The target was the Phage-Barnase-EndoU-ColicinE5/D-RelE like nuclease 3 domain-containing protein from bacteria.

Target sequence: MFKVKDPRGITVSLSRVCWNNHIIPEHPIMKHFHKEIKQTLEDPDCIFQSKISKTSHLYFRGHTHFKYGHFYLLVVVEIKVHHGYVKTSFPVYNLSKGGELLWKKD

Starting nanobody, numbered sequentially along the chain: QVQLVESGGGLVQPGRSLRLSCAASGYTGSILAMAWYRQAPGKQRELVASITIDGMTNYADSVKGRFTISRDNGKNTVYLQMNSLKPEDTAVYYCNVIEASYWGQGTQVTVSS

This is the structural model for those sequences.
Amino acid sequence: MFKVKDPRGITVSLSRVCWNNHIIPEHPIMKHFHKEIKQTLEDPDCIFQSKISKTSHLYFRGHTHFKYGHFYLLVVVEIKVHHGYVKTSFPVYNLSKGGELLWKKD
Amino acid sequence: QVQLVESGGGLVQPGRSLRLSCAASGYTGSILAMAWYRQAPGKQRELVASITIDGMTNYADSVKGRFTISRDNGKNTVYLQMNSLKPEDTAVYYCNVIEASYWGQGTQVTVSS
């Protein structure tokens, strides 16, 4: 569906298969936040390494929506060599107590 | 490394209930989201139910009203209560930690007369 560069210069892609077969079935509210996934990858507030998988990076960005209020959007990315693949995305109320902080916006 | 152990599968008659469990071990802290998937012979693996750290749930249309996903407070264990089981529910059920490509070995559920 799209490819973008994150702040570290990593190219991250969201496939139609991931969107239709994982994100939407797992988290249907995300049908309203397709654009916010792209924003979160390009301009995250922070990126953490997953405590569960060293190759999974957790991108978080705060959003404000007139209907849904304030939330963070989590985008989970599998990192393979020099490319990232979105695995899932869903809103959370608080930043996760993830593993190592990998990147933070100033 | 996180290890996932599914349990609770078995052979049951139509209309009966089963409760599946998935325990995640080898990890401290909160897992962000967990899900149950199932795969019948010759078919693709499909989502059954999901739950996030904030308690947001979703269900496949084919199981809505019959299945309930829940997670244990303070533990990384997820459950699937399966009521009013149908032959169509026959499959291997897999637990998945969504933030990683981590799957258990699966537990067989067979619904047959």

All structures and effects on binding described here were computed, and none was measured in an experiment.

## Step 1: I31Q, D54T and I98V

With I31Q in CDR1, D54T in CDR2 and I98V in CDR3, the nanobody came out far behind the starting design in the prediction. Originally, I31 lay against target I52, D54 touched target Y93 and hydrogen-bonded to its backbone, and I98 rested on target E26 and T88. The variant could not be placed reliably, and no single replacement could be blamed. The starting design remained the parent sequence, the best so far and the basis for the next step.

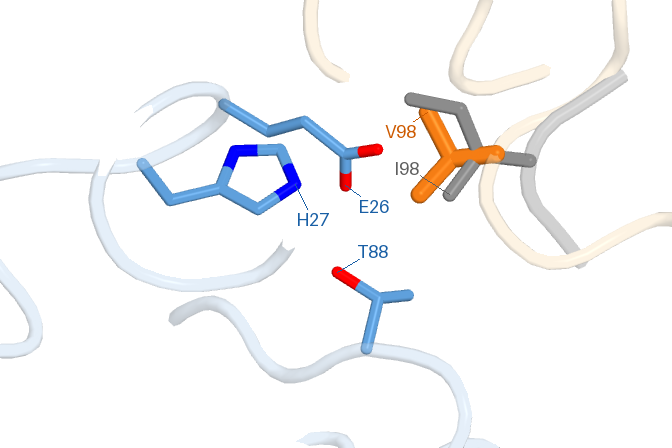
I98V on the parent's pose near target E26, H27 and T88, with the old side chain gray, the new one orange and target residues blue. Here and below, any dashes link polar atoms that lie close in one sampled model; the description keeps to bonds found in a majority of the models.

## Step 2: Y27G

The CDR1 replacement Y27G was expected to enhance affinity. The tyrosine had packed against target K51 and I52, whereas glycine only grazed I52, and binder V97 also lost its contact with I52. Lost contacts alone did not explain a gain, though glycine's flexibility may have let the loop settle more comfortably. Y27G entered the parent sequence.

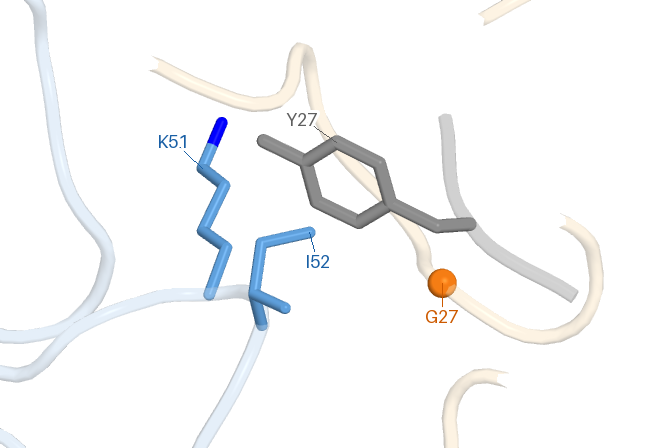
Y27G beside target K51 and I52.

## Step 3: I98R

I98R, in CDR3, gave a much poorer predicted binder. Isoleucine had sat against target E26 and T88, and although arginine can pair with glutamate, no dependable model of the complex emerged. The long, charged side chain may have been hard to accommodate with the surrounding loops as they then stood. The parent sequence kept I98.

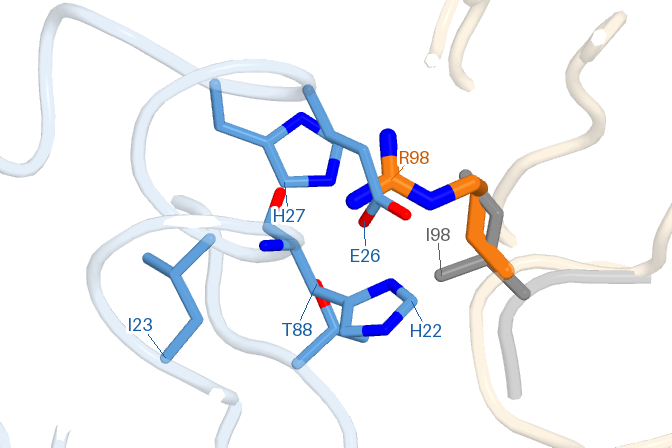
I98R on the parent's pose, among target H22, I23, E26, H27 and T88.

## Step 4: T28S

Predicted affinity was essentially unchanged by T28S in CDR1. Threonine and serine both only brushed target K51, so the methyl group that distinguishes them seemed to contribute little. The replacement was not kept.

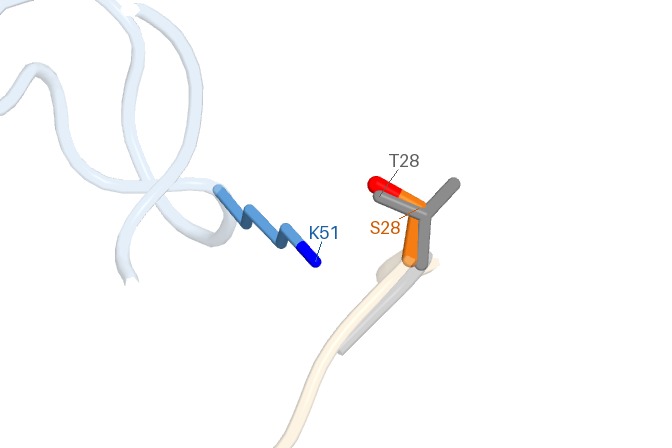
T28S next to target K51.

## Step 5: A33I

The CDR1 variant A33I came out far behind in the prediction. Alanine's methyl group had lain against target F90, and with isoleucine the binding arrangement became uncertain. An aromatic ring is normally a good partner for a hydrophobic side chain, so the likely problem was a lack of room for a larger, branched one. A33 stayed.

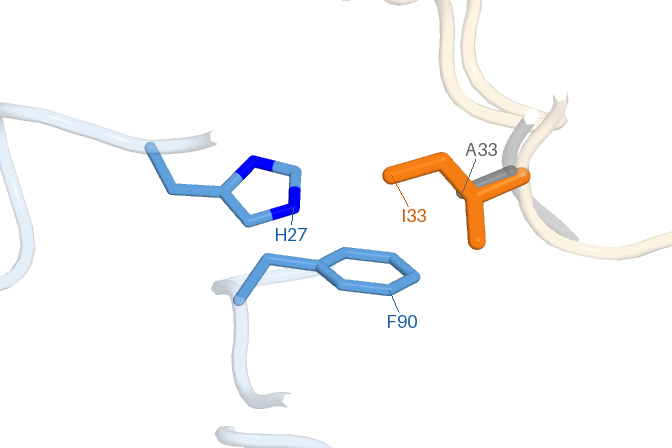
A33I with target H27 and F90.

## Step 6: A100D

A100D, in CDR3, was expected to reduce affinity. Alanine had made only glancing contact with target S53, S56 and K87, while aspartate packed against S53 and hydrogen-bonded to it. However, binder Y102 lost both its packing on target I52 and its hydrogen bond to that residue's backbone. The new bond may not have repaid the cost of shifting the loop and partly burying a charge, and the parent sequence was retained.

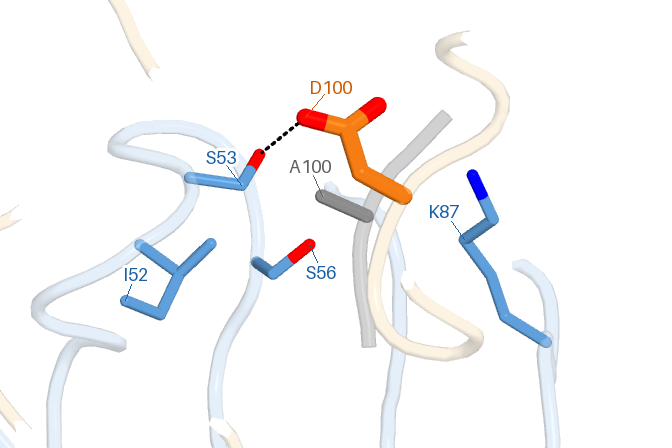
A100D among target I52, S53, S56 and K87.

## Step 7: G27K, G29P and I53V

Combining G27K and G29P in CDR1 with I53V in CDR2 produced a far poorer predicted binder. The glycines had lightly touched the target, G27 at I52 and G29 at K51 and I52, but neither lysine nor proline held a lasting contact. At binder position 53, a faint contact with target S96 gave way to one with V92. Losing both glycines could have restricted the shape of CDR1, although the individual effects were not separable. None was adopted.

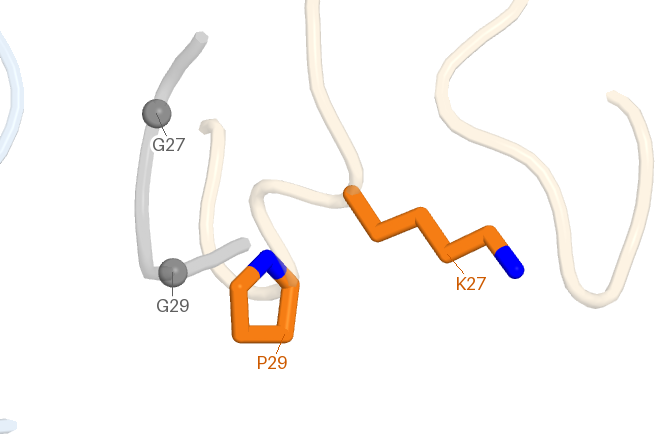
G29P and G27K, with the old binder laid onto the new pose and no target residue close enough to draw.

## Step 8: D54I, N58M and A100T

A large reduction in affinity was expected from D54I and N58M in CDR2 together with A100T in CDR3. In the parent sequence, D54 and N58 hydrogen-bonded to the backbone of target Y93 and P25, respectively, and N58 also leaned on P28. A100 just reached target S53, S56 and K87. The variant had no trustworthy placement. Isoleucine and methionine side chains cannot supply those hydrogen bonds, which offered a plausible but unisolated cause, and all three replacements were dropped.

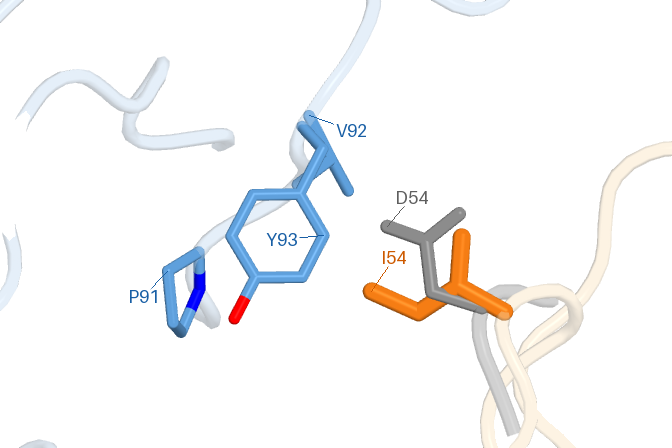
D54I on the parent's pose, beside target P91, V92 and Y93.

## Step 9: D54S

On its own, D54S in CDR2 came out behind in the prediction. Aspartate's packing and hydrogen bond at target Y93 were replaced by marginal contacts with P91, V92 and Y93, and binder E99 lost its hydrogen bond to target S50. Being polar was apparently not enough. The target backbone seemed to need the reach and acceptor geometry of aspartate, a reading consistent with the earlier variants carrying threonine or isoleucine. D54 was kept.

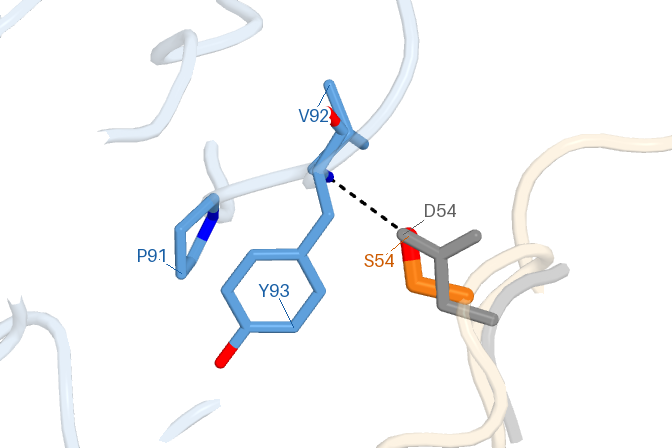
D54S facing target P91, V92 and Y93.

## Step 10: G29W

G29W made the nanobody a much poorer predicted binder. This CDR1 glycine had skimmed target K51 and I52, and the tryptophan variant yielded no convincing complex. Light contact evidently need not mean spare room. Like the earlier proline, tryptophan may have disturbed a loop that relied on glycine's small size or backbone freedom, and it was not carried forward.

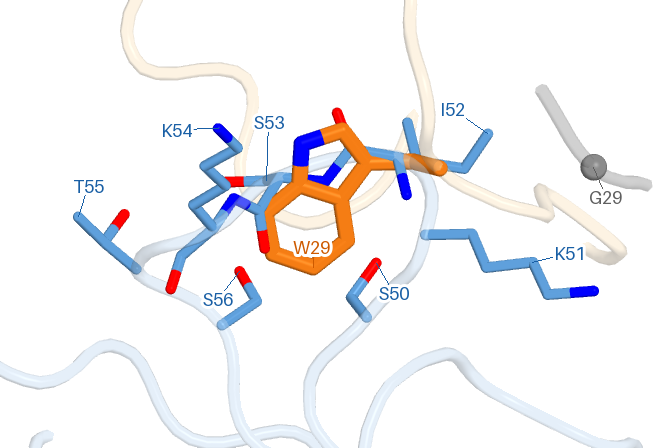
G29W on the parent's pose, along the target stretch from S50 to S56.

## Step 11: Y102S

With Y102S in CDR3, the design came out ahead in the prediction. Tyrosine had packed on target I52 and hydrogen-bonded to its backbone, whereas serine made no persistent contact. Other CDR3 contacts shifted: I98 traded packing on target E26 for K87, while E99 traded V76 for target S50 and gained a hydrogen bond through its backbone to K87. Removing the ring may have allowed the loop to sit better against the strand bearing K87. Y102S joined Y27G in the parent sequence.

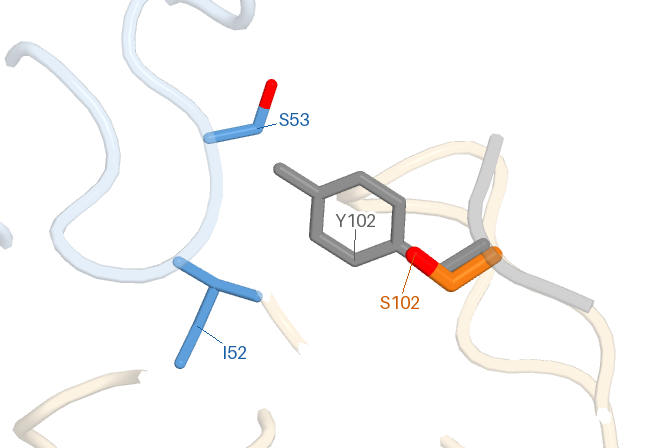
Y102S near target I52 and S53.

## Step 12: M56F, I98R and S101D

M56F in CDR2, with I98R and S101D in CDR3, was expected to enhance affinity greatly. Methionine had contacted target I29 and P91, and phenylalanine lay against Y93 instead. I98 had packed on target K87 and T88, with a backbone hydrogen bond to K87. Arginine kept the T88 contact, packed against and hydrogen-bonded to H22, and formed a salt bridge with E26. At position 101, serine's hydrogen bond to target K87 became a salt bridge from aspartate, despite the like charge of target E78 nearby. Binder L32 also moved from target L58 to F90, and E99 regained V76.

Complementary charges and aromatic packing plausibly contributed, but no replacement could be credited alone. I98R had fared very badly in step 3, so its effect apparently depended on its new partners, on Y102S, or on both. All three entered the parent sequence.

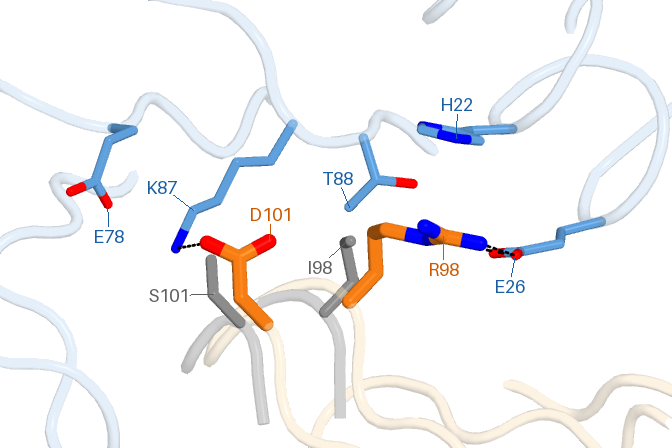
I98R and S101D with target H22, E26, E78, K87 and T88.

## Step 13: G29L, S50Y and D54I

The variant carrying G29L in CDR1 and S50Y and D54I in CDR2 fell far behind in the prediction. G29 had grazed target K51 and I52, while binder S50 and D54 had packed against target E26 and Y93, respectively, and hydrogen-bonded to their backbones. No reliable docking remained. Crowding and lost hydrogen bonds were both possible causes, and positions 29 and 54 had already resisted change, so little could be concluded about S50Y itself. The parent sequence stood.

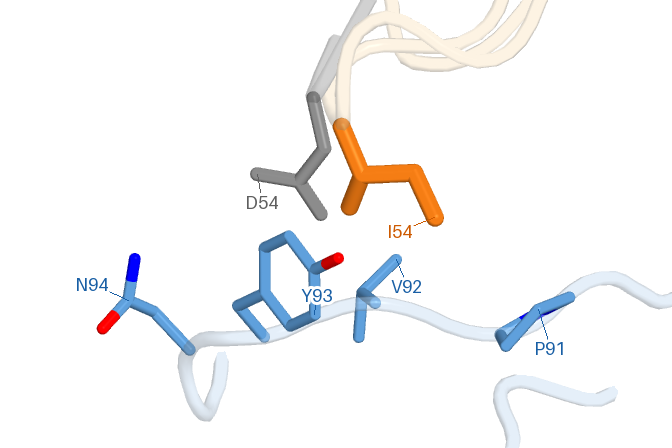
D54I on the parent's pose, near target P91, V92, Y93 and N94.

## Step 14: F56P

F56P, in CDR2, was expected to reduce affinity sharply. Phenylalanine had rested against target Y93, and the proline variant could not be positioned with confidence. Proline lacks the reach of phenylalanine or methionine and also constrains the backbone, so it may have both removed packing and distorted the loop. F56 was retained.

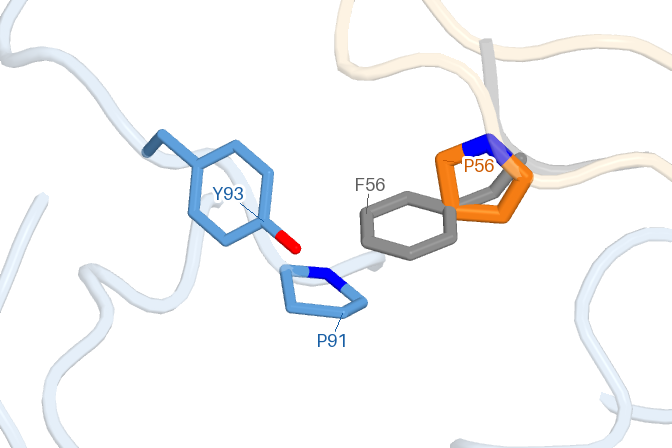
F56P on the parent's pose, beside target P91 and Y93.

## Step 15: I31D

The CDR1 replacement I31D gave a poorer predicted binder. Isoleucine had packed against target I52, which aspartate scarcely reached. A short, charged side chain is a poor match for a hydrocarbon surface, suggesting that this spot favored hydrophobic contact, as the step 1 variant with glutamine had hinted. I31 stayed.

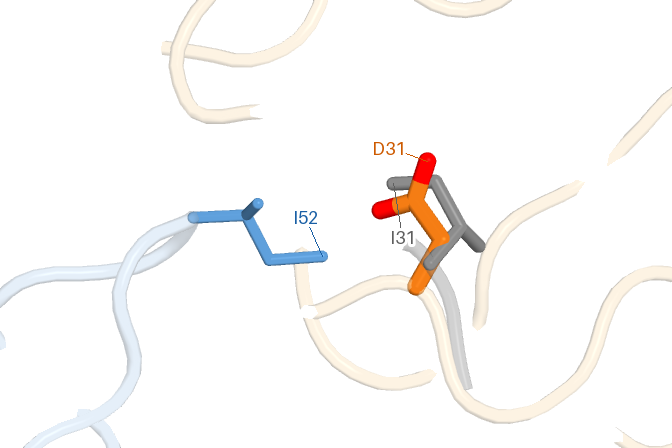
I31D opposite target I52.

## Step 16: S30L

S30L, also in CDR1, came out far behind in the prediction. Serine had only a slight contact with target I52, yet leucine left the complex without a credible model. So small a contact did not account for so large an effect, and the replacement was discarded.

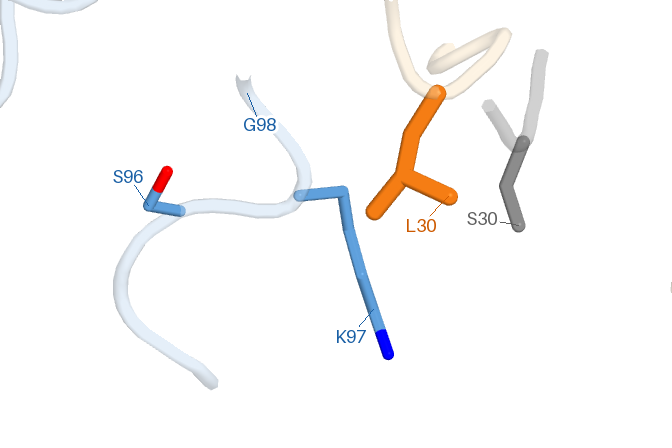
S30L on the parent's pose, with target S96, K97 and G98.

## Step 17: E99M

A steep drop in affinity was expected for E99M in CDR3. Glutamate had hydrogen-bonded to target S50 and packed against S50, I52 and V76, while its backbone bonded to S56 and K87. With methionine, no well-defined binding mode was found. Methionine has a similar length but no carboxylate, so the polar tip may have helped hold this well-connected residue in place. The parent sequence kept E99.

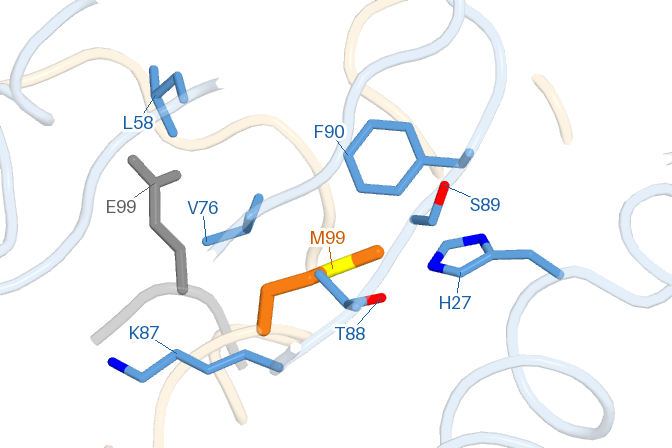
E99M on the parent's pose, among target H27, L58, V76 and K87 through F90.

## Step 18: S50N

S50N in the binder's CDR2 came out about level in the prediction. Like serine, asparagine packed on target E26 and hydrogen-bonded to its backbone, although framework residue Y37 lost its packing against E26. Either small polar side chain appeared able to fill the role, and serine was retained.

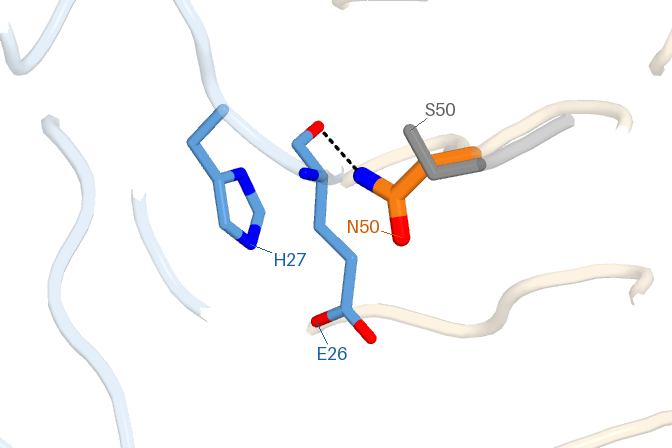
Binder replacement S50N beside target E26 and H27.

## The resulting design

The best design was that of step 12, carrying Y27G, M56F, I98R, S101D and Y102S. It was a far better predicted binder than the starting nanobody, and its interface was modelled with confidence.

Final sequence: QVQLVESGGGLVQPGRSLRLSCAASGGTGSILAMAWYRQAPGKQRELVASITIDGFTNYADSVKGRFTISRDNGKNTVYLQMNSLKPEDTAVYYCNVREADSWGQGTQVTVSS

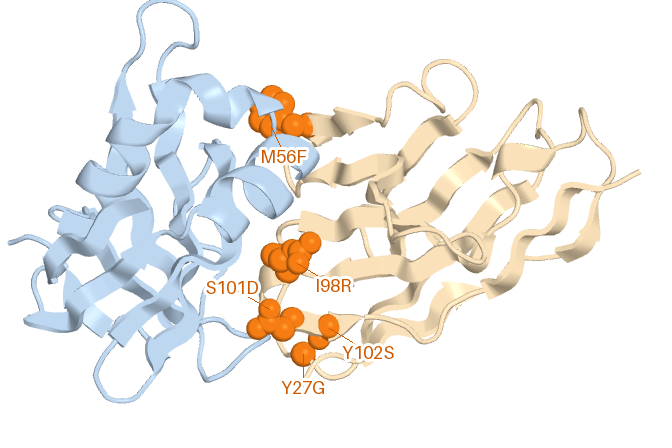
The whole final complex, with the target pale blue, the binder pale orange and side chains that differ from the start as orange spheres.

## What the predictions favored

In CDR3, the predictions favored glutamate at 99, bonded to target S50 and seated against I52 and V76. They also favored R98 facing target H22 and E26 and D101 facing K87, though only as a set with F56 in a design already carrying S102.

In CDR2, they favored aspartate at 54 for the backbone of target Y93, with F56 against the same residue, and serine or asparagine at 50 for the backbone of target E26. Binder N58, Y37 and L47 covered the patch around target P25, E26 and P28, but were never tested singly. In CDR1, the preference was for hydrophobic I31 against target I52 and a small A33 against F90, which binder L32 and T52 also contacted.

The predictions argued against added bulk at binder positions 29, 30 and 33, aspartate at 31 or 100, proline at 56, and loss of the carboxylates at 54 and 99. Near target I52, they preferred glycine at 27 and serine at 102 to the original tyrosines, even though those rings had touched the target.